User: What is the target, and where is its binding site?

Reply: It is a Eubacteriales protein containing a resolvase/invertase-type recombinase catalytic domain. The site spans helices, strands and loops, mixing aromatic and aliphatic side chains with charged ones.

User: Here is the target sequence: MKMKRRIGIYHYQYYRGACKLCYRHFIQEMVESYEKCHEVAEEIYGKENCEFLHYTDFGQYDSENTDRPSFRRIMEAIEKKELDVVMCYGLNNITINEELLIKFYKYVRSQGMEFLTADHGRDAMKYIDIYIEKNNL

The starting design is this 65-residue minibinder: LDPFFREIVKFSKRIVKDDDFTERQQRTVLTLFLSQSKAFYKQSNDPDDKKLYKKTIDLIEDFLN

The predicted pose of the binder on its target:
């Protein structure tokens, strides 16, 4: 029996709810973003080796911090060693605040977890590590 | 009551029966709405709003389980 990788996908998506077209676009974007995350992770680890755990915030939260209920839930899961991988579609789906994003990334890696993005897969870690080194962060 | 949450309720009811989504897509979207519904429930101090949030949580969990 193989142990599945527990993949925590975090996603924040701003949504104001002003009109029908915005509503439909919001749903389509959310579905497409999560489907791409699943596809990328399944390519890397194998479909039968993935257990996905979703941590989603959406609405009118401040994108420049991480003060959101589901972000607190994924942080708790990371602290308790309940995940093997942390993933997002893109880094801006966590926060646009670079300082907080780097702090979060470092924390995830310090817990022995892999970090993926949908657009770069495992290479996300390489790119972030190079950026941190170049900027003495 | 946040108007956005009324849309979550409509979406949840529609998505459970929507032939345009696969079961994986249905579960993904409903899991997202569940997460947000729980956040609204936890953050709210309005008892009437909390009843609606709880009702929505129950609806989604019944589908997912």
């Amino acid at each position: 029996m193989k142990m599945k990788r527990r993949i925590g996908i975090y996603h924040y998506q701003y949504y104001r709810g002003a009109c029908k077209l915005c509503y439909r676009h919001f749903i389509q974007e959310m579905v497409e973003s999560y489907e791409k995350c699943h596809e990328v992770a399944e390519e890397i680890y194998g479909k039968e080796n993935c257990e996905f755990l979703h941590y989603t915030d959406f609405g009118q939260y401040d994108s420049e911090n991480t003060d959101r209920p589901s972000f607190r839930r994924i942080m708790e899961a990371i602290e308790k060693k309940e995940l093997d991988v942390v993933m997002c579609y893109g880094l801006n789906n966590i926060t646009i605040n670079e300082e907080l994003l780097i702090k979060f990334y470092k924390y995830v890696r310090s817990q022995g977890m892999e970090f993926l993005t949908a657009d770069h897969g495992r290479d996300a870690m390489k790119y972030i590590d190079i950026y941190i080194e170049k900027n003495n962060l | 009551l946040d108007p956005f949450f009324r849309e979550i309720v409509k979406f949840s009811k529609r998505i459970v029966k929507d032939d345009d989504f696969t079961e994986r897509q249905q579960r993904t979207v409903l899991t997202l709405f569940l997460s947000q519904s729980k956040a609204f429930y936890k953050q709210s101090n309005d008892p009437d709003d909390k009843k609606l949030y709880k009702k929505t949580i129950d609806l989604i969990e019944d589908f997912l389980n």

What should I know before comparing variants?

Reply: All structures and binding outcomes here are computed, not measured. The target site includes a helix bearing Y23, F26, I27 and V31, a strand running through H54 to F58, and another helix bearing S70 and R73. Each variant is compared with the working design, meaning the best binder so far.

User: Q43R changes binder helix 2, where Q43 has no assignable contacts because the start has no reliable pose. Is it affinity-enhancing, affinity-reducing or neutral?

Reply: Neutral, by prediction. The variant cannot be placed reliably either, so the start remains the working design.

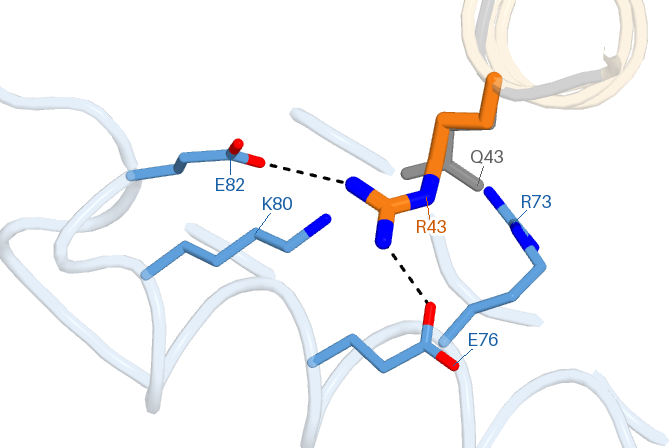
Q43R near target R73, E76, K80 and E82, with the old binder overlaid on the new pose (old side chain gray, new orange, target residues blue). Dashes in these pictures mark polar contacts in a single prediction; a bond that most other predictions lack is treated as absent in the text.

User: Binder F4, in helix 1, likewise has no dependable contacts. Is binding lost with F4K?

Reply: No, predicted binding rises greatly. The lysine rests against target G59, Q60 and Y61. A long, flexible side chain may fit there better than a rigid ring. F4K enters the working design.

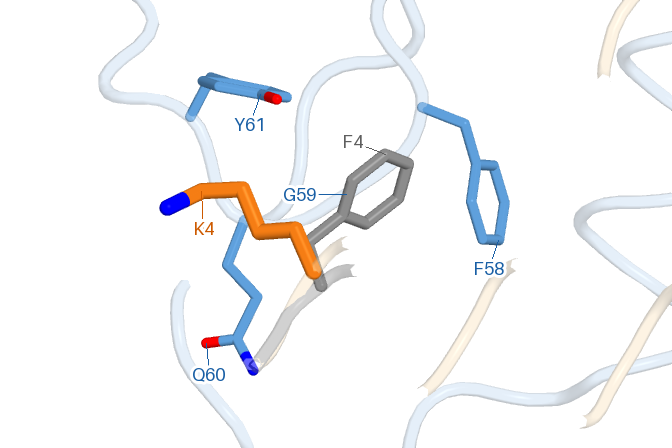
F4K near target F58, G59, Q60 and Y61, with the old binder overlaid on the new pose.

User: In binder helix 2, Q25 touches target V31, while Q36 lies along target T56, D57 and F58 and hydrogen-bonds to the F58 backbone. What happens with Q25L/Q36L?

Reply: Predicted binding falls sharply, and no reliable pose remains. Leucine cannot supply that hydrogen bond, which may matter, but either substitution could be responsible.

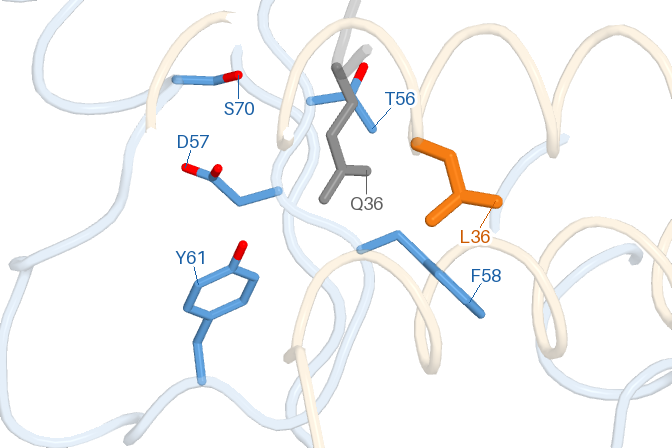
Q36L overlaid on the earlier pose, near target T56, D57 and F58.

User: Binder R14, in helix 1, touches target Y23 near the like-charged R24. Binder D18, in the loop, hydrogen-bonds to that tyrosine and forms a salt bridge with that arginine. How would you classify R14I/D18Q?

Reply: Strongly affinity-reducing in the prediction, with no dependable placement. Losing the salt bridge may outweigh any relief of charge repulsion, though the two effects are not separated.

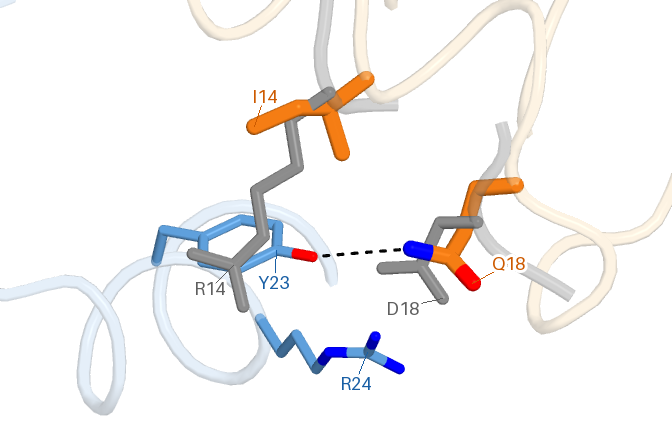
R14I/D18Q beside target Y23 and R24.

User: Binder Q36 lies along the target strand, and binder Q43 hydrogen-bonds to target R72 and the P69 backbone. Is binding lost with Q36E/Q43E?

Reply: No, it is predicted to hold. Binder E36 hydrogen-bonds to target S70 and the T56 backbone and pairs with R73, while binder E43 pairs with target R72 and R73. Repulsion from nearby target D57 and E76 may offset these salt bridges. Neither substitution is kept.

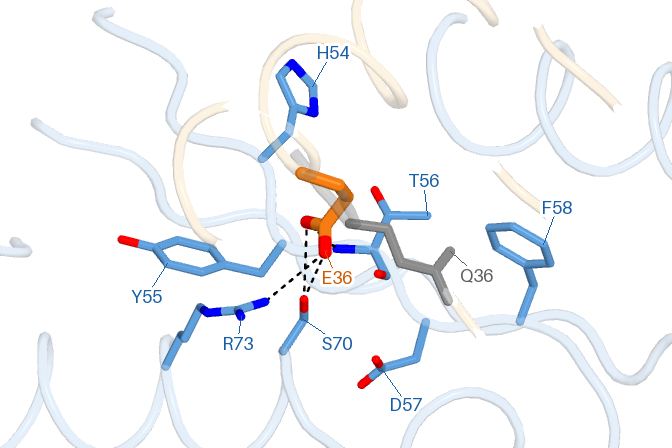
Q36E among target T56, D57, S70 and R73.

User: What happens with Q36M, replacing the glutamine that hydrogen-bonds to the target F58 backbone?

Reply: Binding is expected to drop steeply, and the pose becomes uncertain. Methionine has similar reach but lacks the amide, suggesting that this position needs a polar tip.

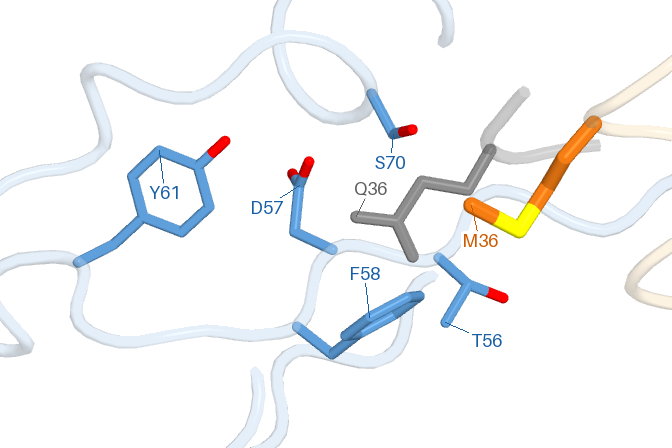
Q36M beside target T56, D57 and F58.

User: Binder R14 touches target Y23, and binder A39, in helix 2, sits against target P69, S70 and R73. Classify R14I/A39V.

Reply: Predicted to be strongly affinity-reducing, with no settled pose. Valine may crowd a tight spot, but R14I appears in both this and an earlier unfavorable pair, so the cause is unresolved.

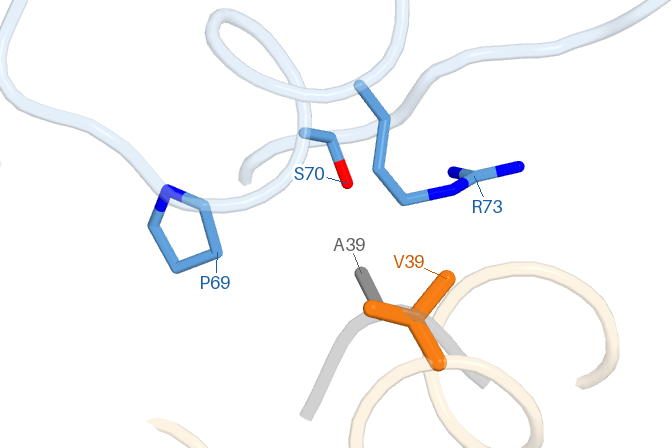
A39V facing target P69, S70 and R73.

User: Binder K4 rests against target G59, Q60 and Y61. Is binding lost with K4L?

Reply: Yes, modelled binding declines greatly. Leucine touches target F58 instead, and binder L32 loses contact with target H11 and T56. The shorter, branched side chain may seat the binder less well.

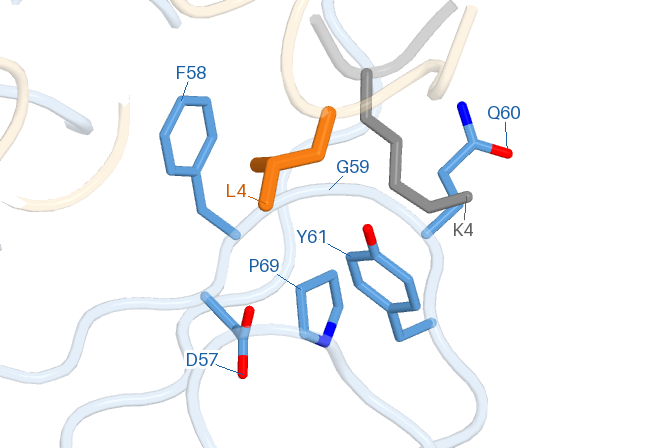
K4L near target F58, G59, Q60 and Y61.

User: Binder F21, in the loop, touches target I27, and binder Q36 still lies along the target strand. What happens with F21L/Q36E?

Reply: Predicted binding goes up. The leucine keeps the I27 contact, while the glutamate hydrogen-bonds to target S70 and the T56 backbone and forms a salt bridge with R73. The pose shifts, and binder K4 now bonds to target T56, D57 and S70. This polar network may help, although neither substitution is isolated. The working design becomes F4K/F21L/Q36E.

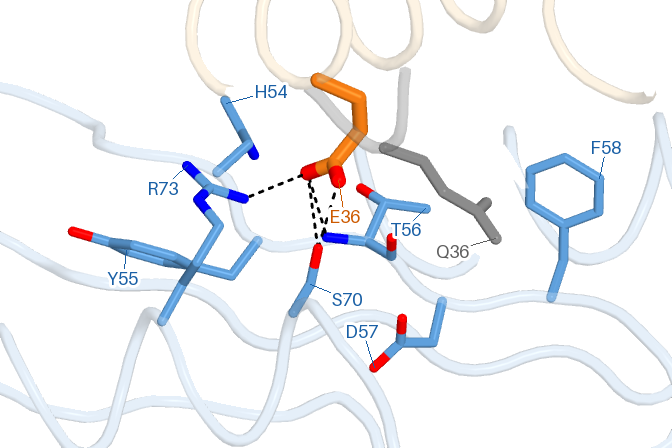
Q36E with target T56, F58, S70 and R73.

User: Binder Q25 touches target I27 and V31. How does Q25E classify?

Reply: Neutral, as computed. Glutamate retains only the V31 contact and gains no charged partner. The working design keeps glutamine.

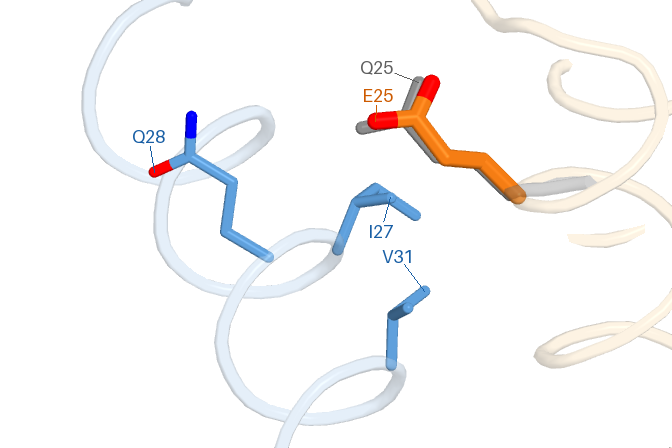
Q25E beside target I27, Q28 and V31.

User: Binder I15, in helix 1, nestles against target Y23 and I27. Is binding lost with I15Q?

Reply: Yes, predicted binding declines sharply, leaving no trustworthy pose. A polar amide probably suits this hydrophobic patch poorly.

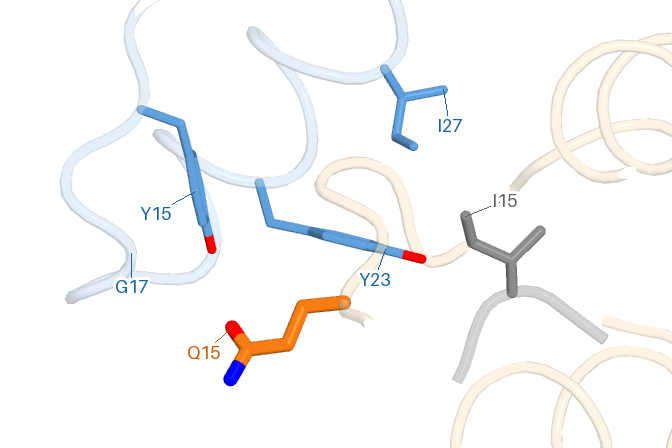
I15Q overlaid on the earlier pose, near target Y23 and I27.

User: Binder F11, in helix 1, contacts target Y15, Y23, F26 and F58, and binder D18 hydrogen-bonds to target Y23. What happens with F11L/D18F?

Reply: Binding is expected to fall a long way, and the binder has no clear placement. Altered aromatic packing or loss of the aspartate's hydrogen bond could be responsible; this pair alone cannot distinguish them.

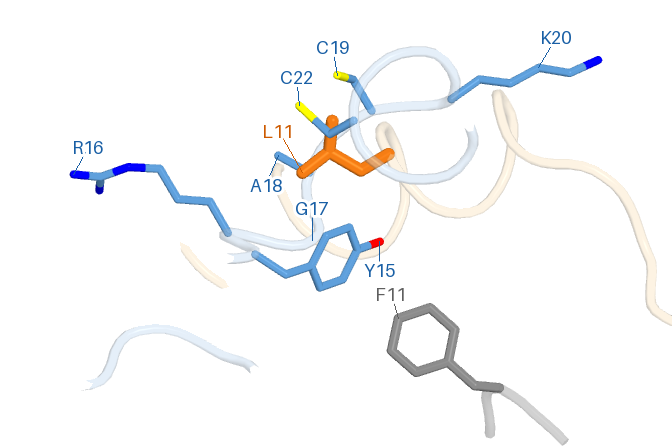
F11L overlaid on the earlier pose, near target Y15, R16 and K20.

User: Binder T28, in helix 2, touches target V31 and Y34. Classify T28I.

Reply: Neutral in the prediction. Isoleucine keeps both contacts and reaches target E35, while binder R24 loses its contact there, perhaps an even trade. Threonine stays.

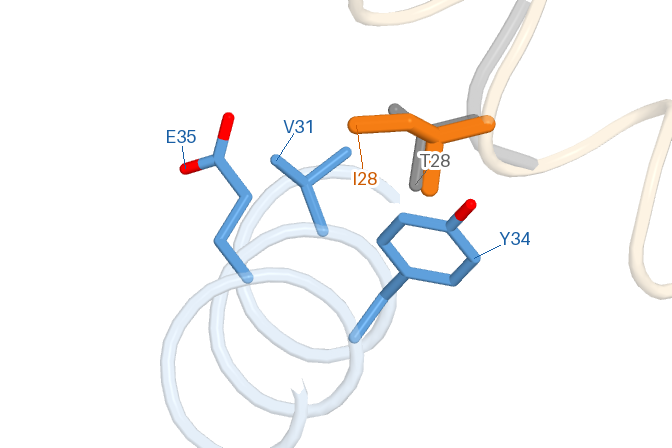
T28I beside target V31, Y34 and E35.

User: Binder K4 bonds to target T56, D57 and S70, and binder Q25 touches target I27 and V31. Is binding lost with K4H/Q25Y?

Reply: Yes, computed binding declines greatly. Histidine keeps the target T56 backbone bond but loses the D57 salt bridge and S70 bond. Tyrosine touches target Q28 and V31 and hydrogen-bonds to E32. Either ring may disturb the fit, as binder T28 and L32 also lose contacts.

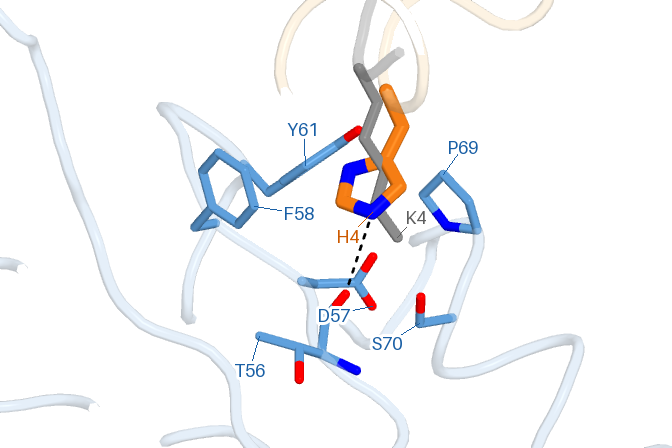
K4H among target T56, D57, F58 and P69.

User: Binder L21 rests on target I27. What happens with L21A?

Reply: Predicted binding goes down steeply. Alanine loses target I27 and only grazes target R24, so it is probably too short to anchor the loop.

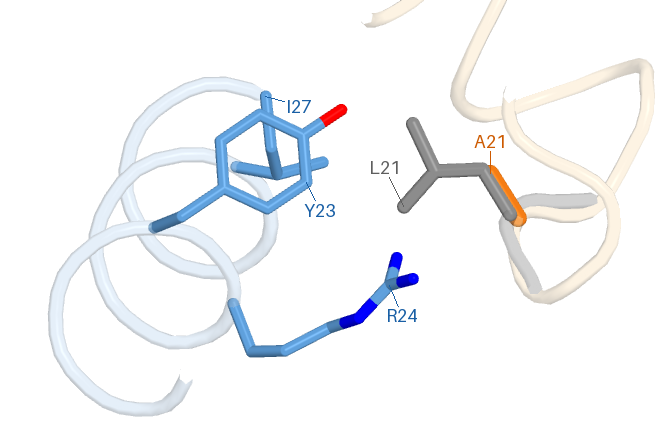
L21A near target Y23, R24 and I27.

User: How would you classify L21Q, at that same contact with target I27?

Reply: Strongly affinity-reducing, by prediction, with no reliable pose. Together with alanine, this suggests that the position needs both bulk and hydrophobicity.

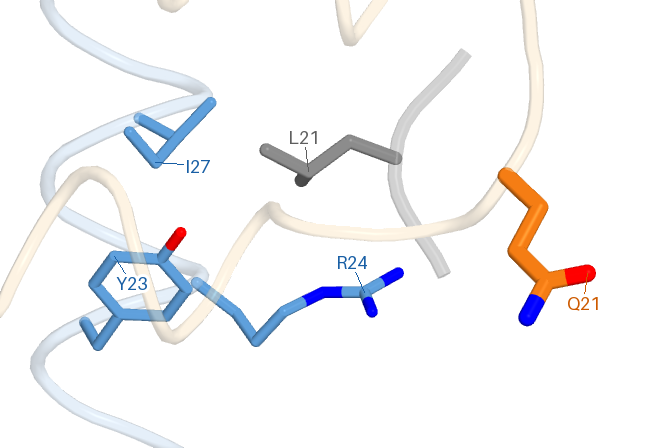
L21Q overlaid on the earlier pose, near target Y23, R24 and I27.

User: Binder F11 sits among target Y15, Y23, F26 and F58. Is binding lost with F11L alone?

Reply: No, a gain is predicted. Leucine touches the same four aromatics, and binder K4 adds contact with target F58, so the contacts hardly explain the gain. The result does implicate D18F in the earlier F11L/D18F decline. F11L joins the working design.

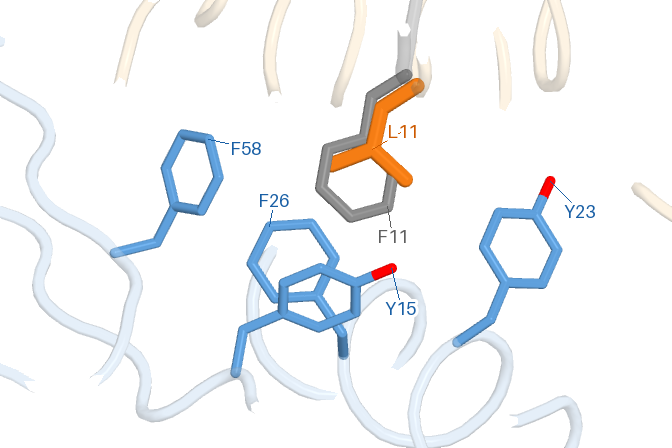
F11L among target Y15, Y23, F26 and F58.

User: Binder K4 now touches target F58 and bonds to T56, D57 and S70. What happens with K4M?

Reply: Modelled binding stays about level. Methionine lies against target D57 and F58 without those bonds, while binder D20 gains a salt bridge with target R24. A long, unbranched shape may therefore matter more here than charge. Lysine stays.

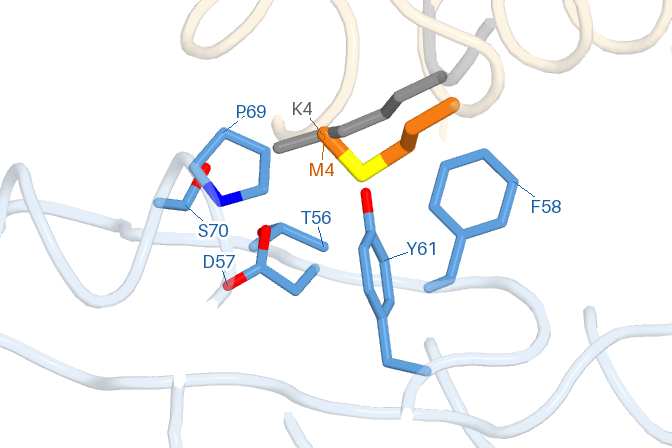
K4M near target T56, D57, F58 and S70.

User: Binder L32, in helix 2, contacts target H11, Y34 and H54. Classify L32H.

Reply: Predicted to be strongly affinity-reducing. Histidine hydrogen-bonds to target Y34 and T56 but leaves H11, and binder S35 loses its bond to the target H54 backbone. The new bonds may not repay the cost of burying a polar ring.

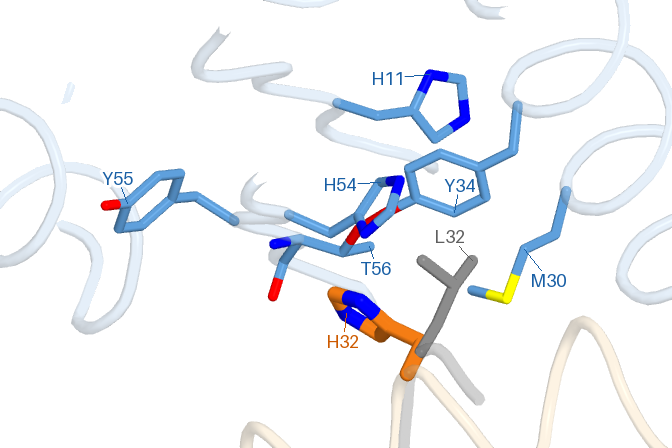
L32H among target H11, Y34, H54 and T56.

User: Which design is best overall?

Reply: F4K/F11L/F21L/Q36E, which has a confidently modelled interface and far better predicted binding than the start.

Its sequence is: LDPKFREIVKLSKRIVKDDDLTERQQRTVLTLFLSESKAFYKQSNDPDDKKLYKKTIDLIEDFLN

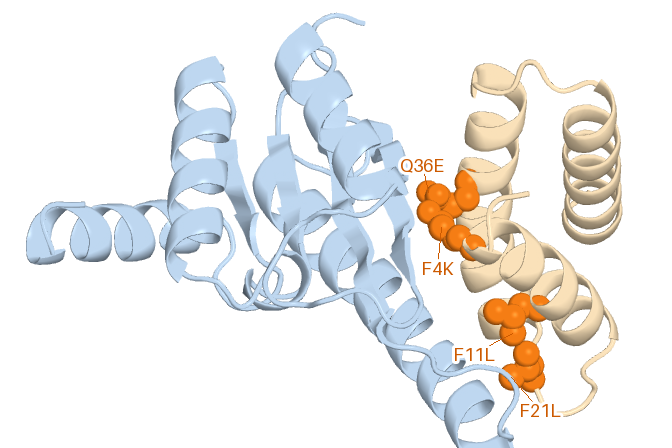
The final complex, with the target pale blue, the binder pale orange and the F4K/F11L/F21L/Q36E side chains as orange spheres.

User: What does this target want from a binder?

Reply: The predictions favor hydrophobic packing beside a polar network. On the binder, that means leucine at 11 against the target's aromatic cluster, isoleucine at 15 and leucine at 21 around target I27, and leucine at 32 beside target Y34.

Along the target strand, they favor a long, unbranched lysine or methionine at binder position 4 and a hydrogen-bonding side chain at 36, where glutamate also reaches target R73. Binder positions 25 and 28 tolerate glutamate and isoleucine, respectively. Keeping binder R14, D18 and A39 looks prudent, though that evidence comes from paired substitutions.

The predictions argue against phenylalanine or leucine at binder position 4, polar replacements at 15, 21 or 32, a very small side chain at 21, and a nonpolar one at 36.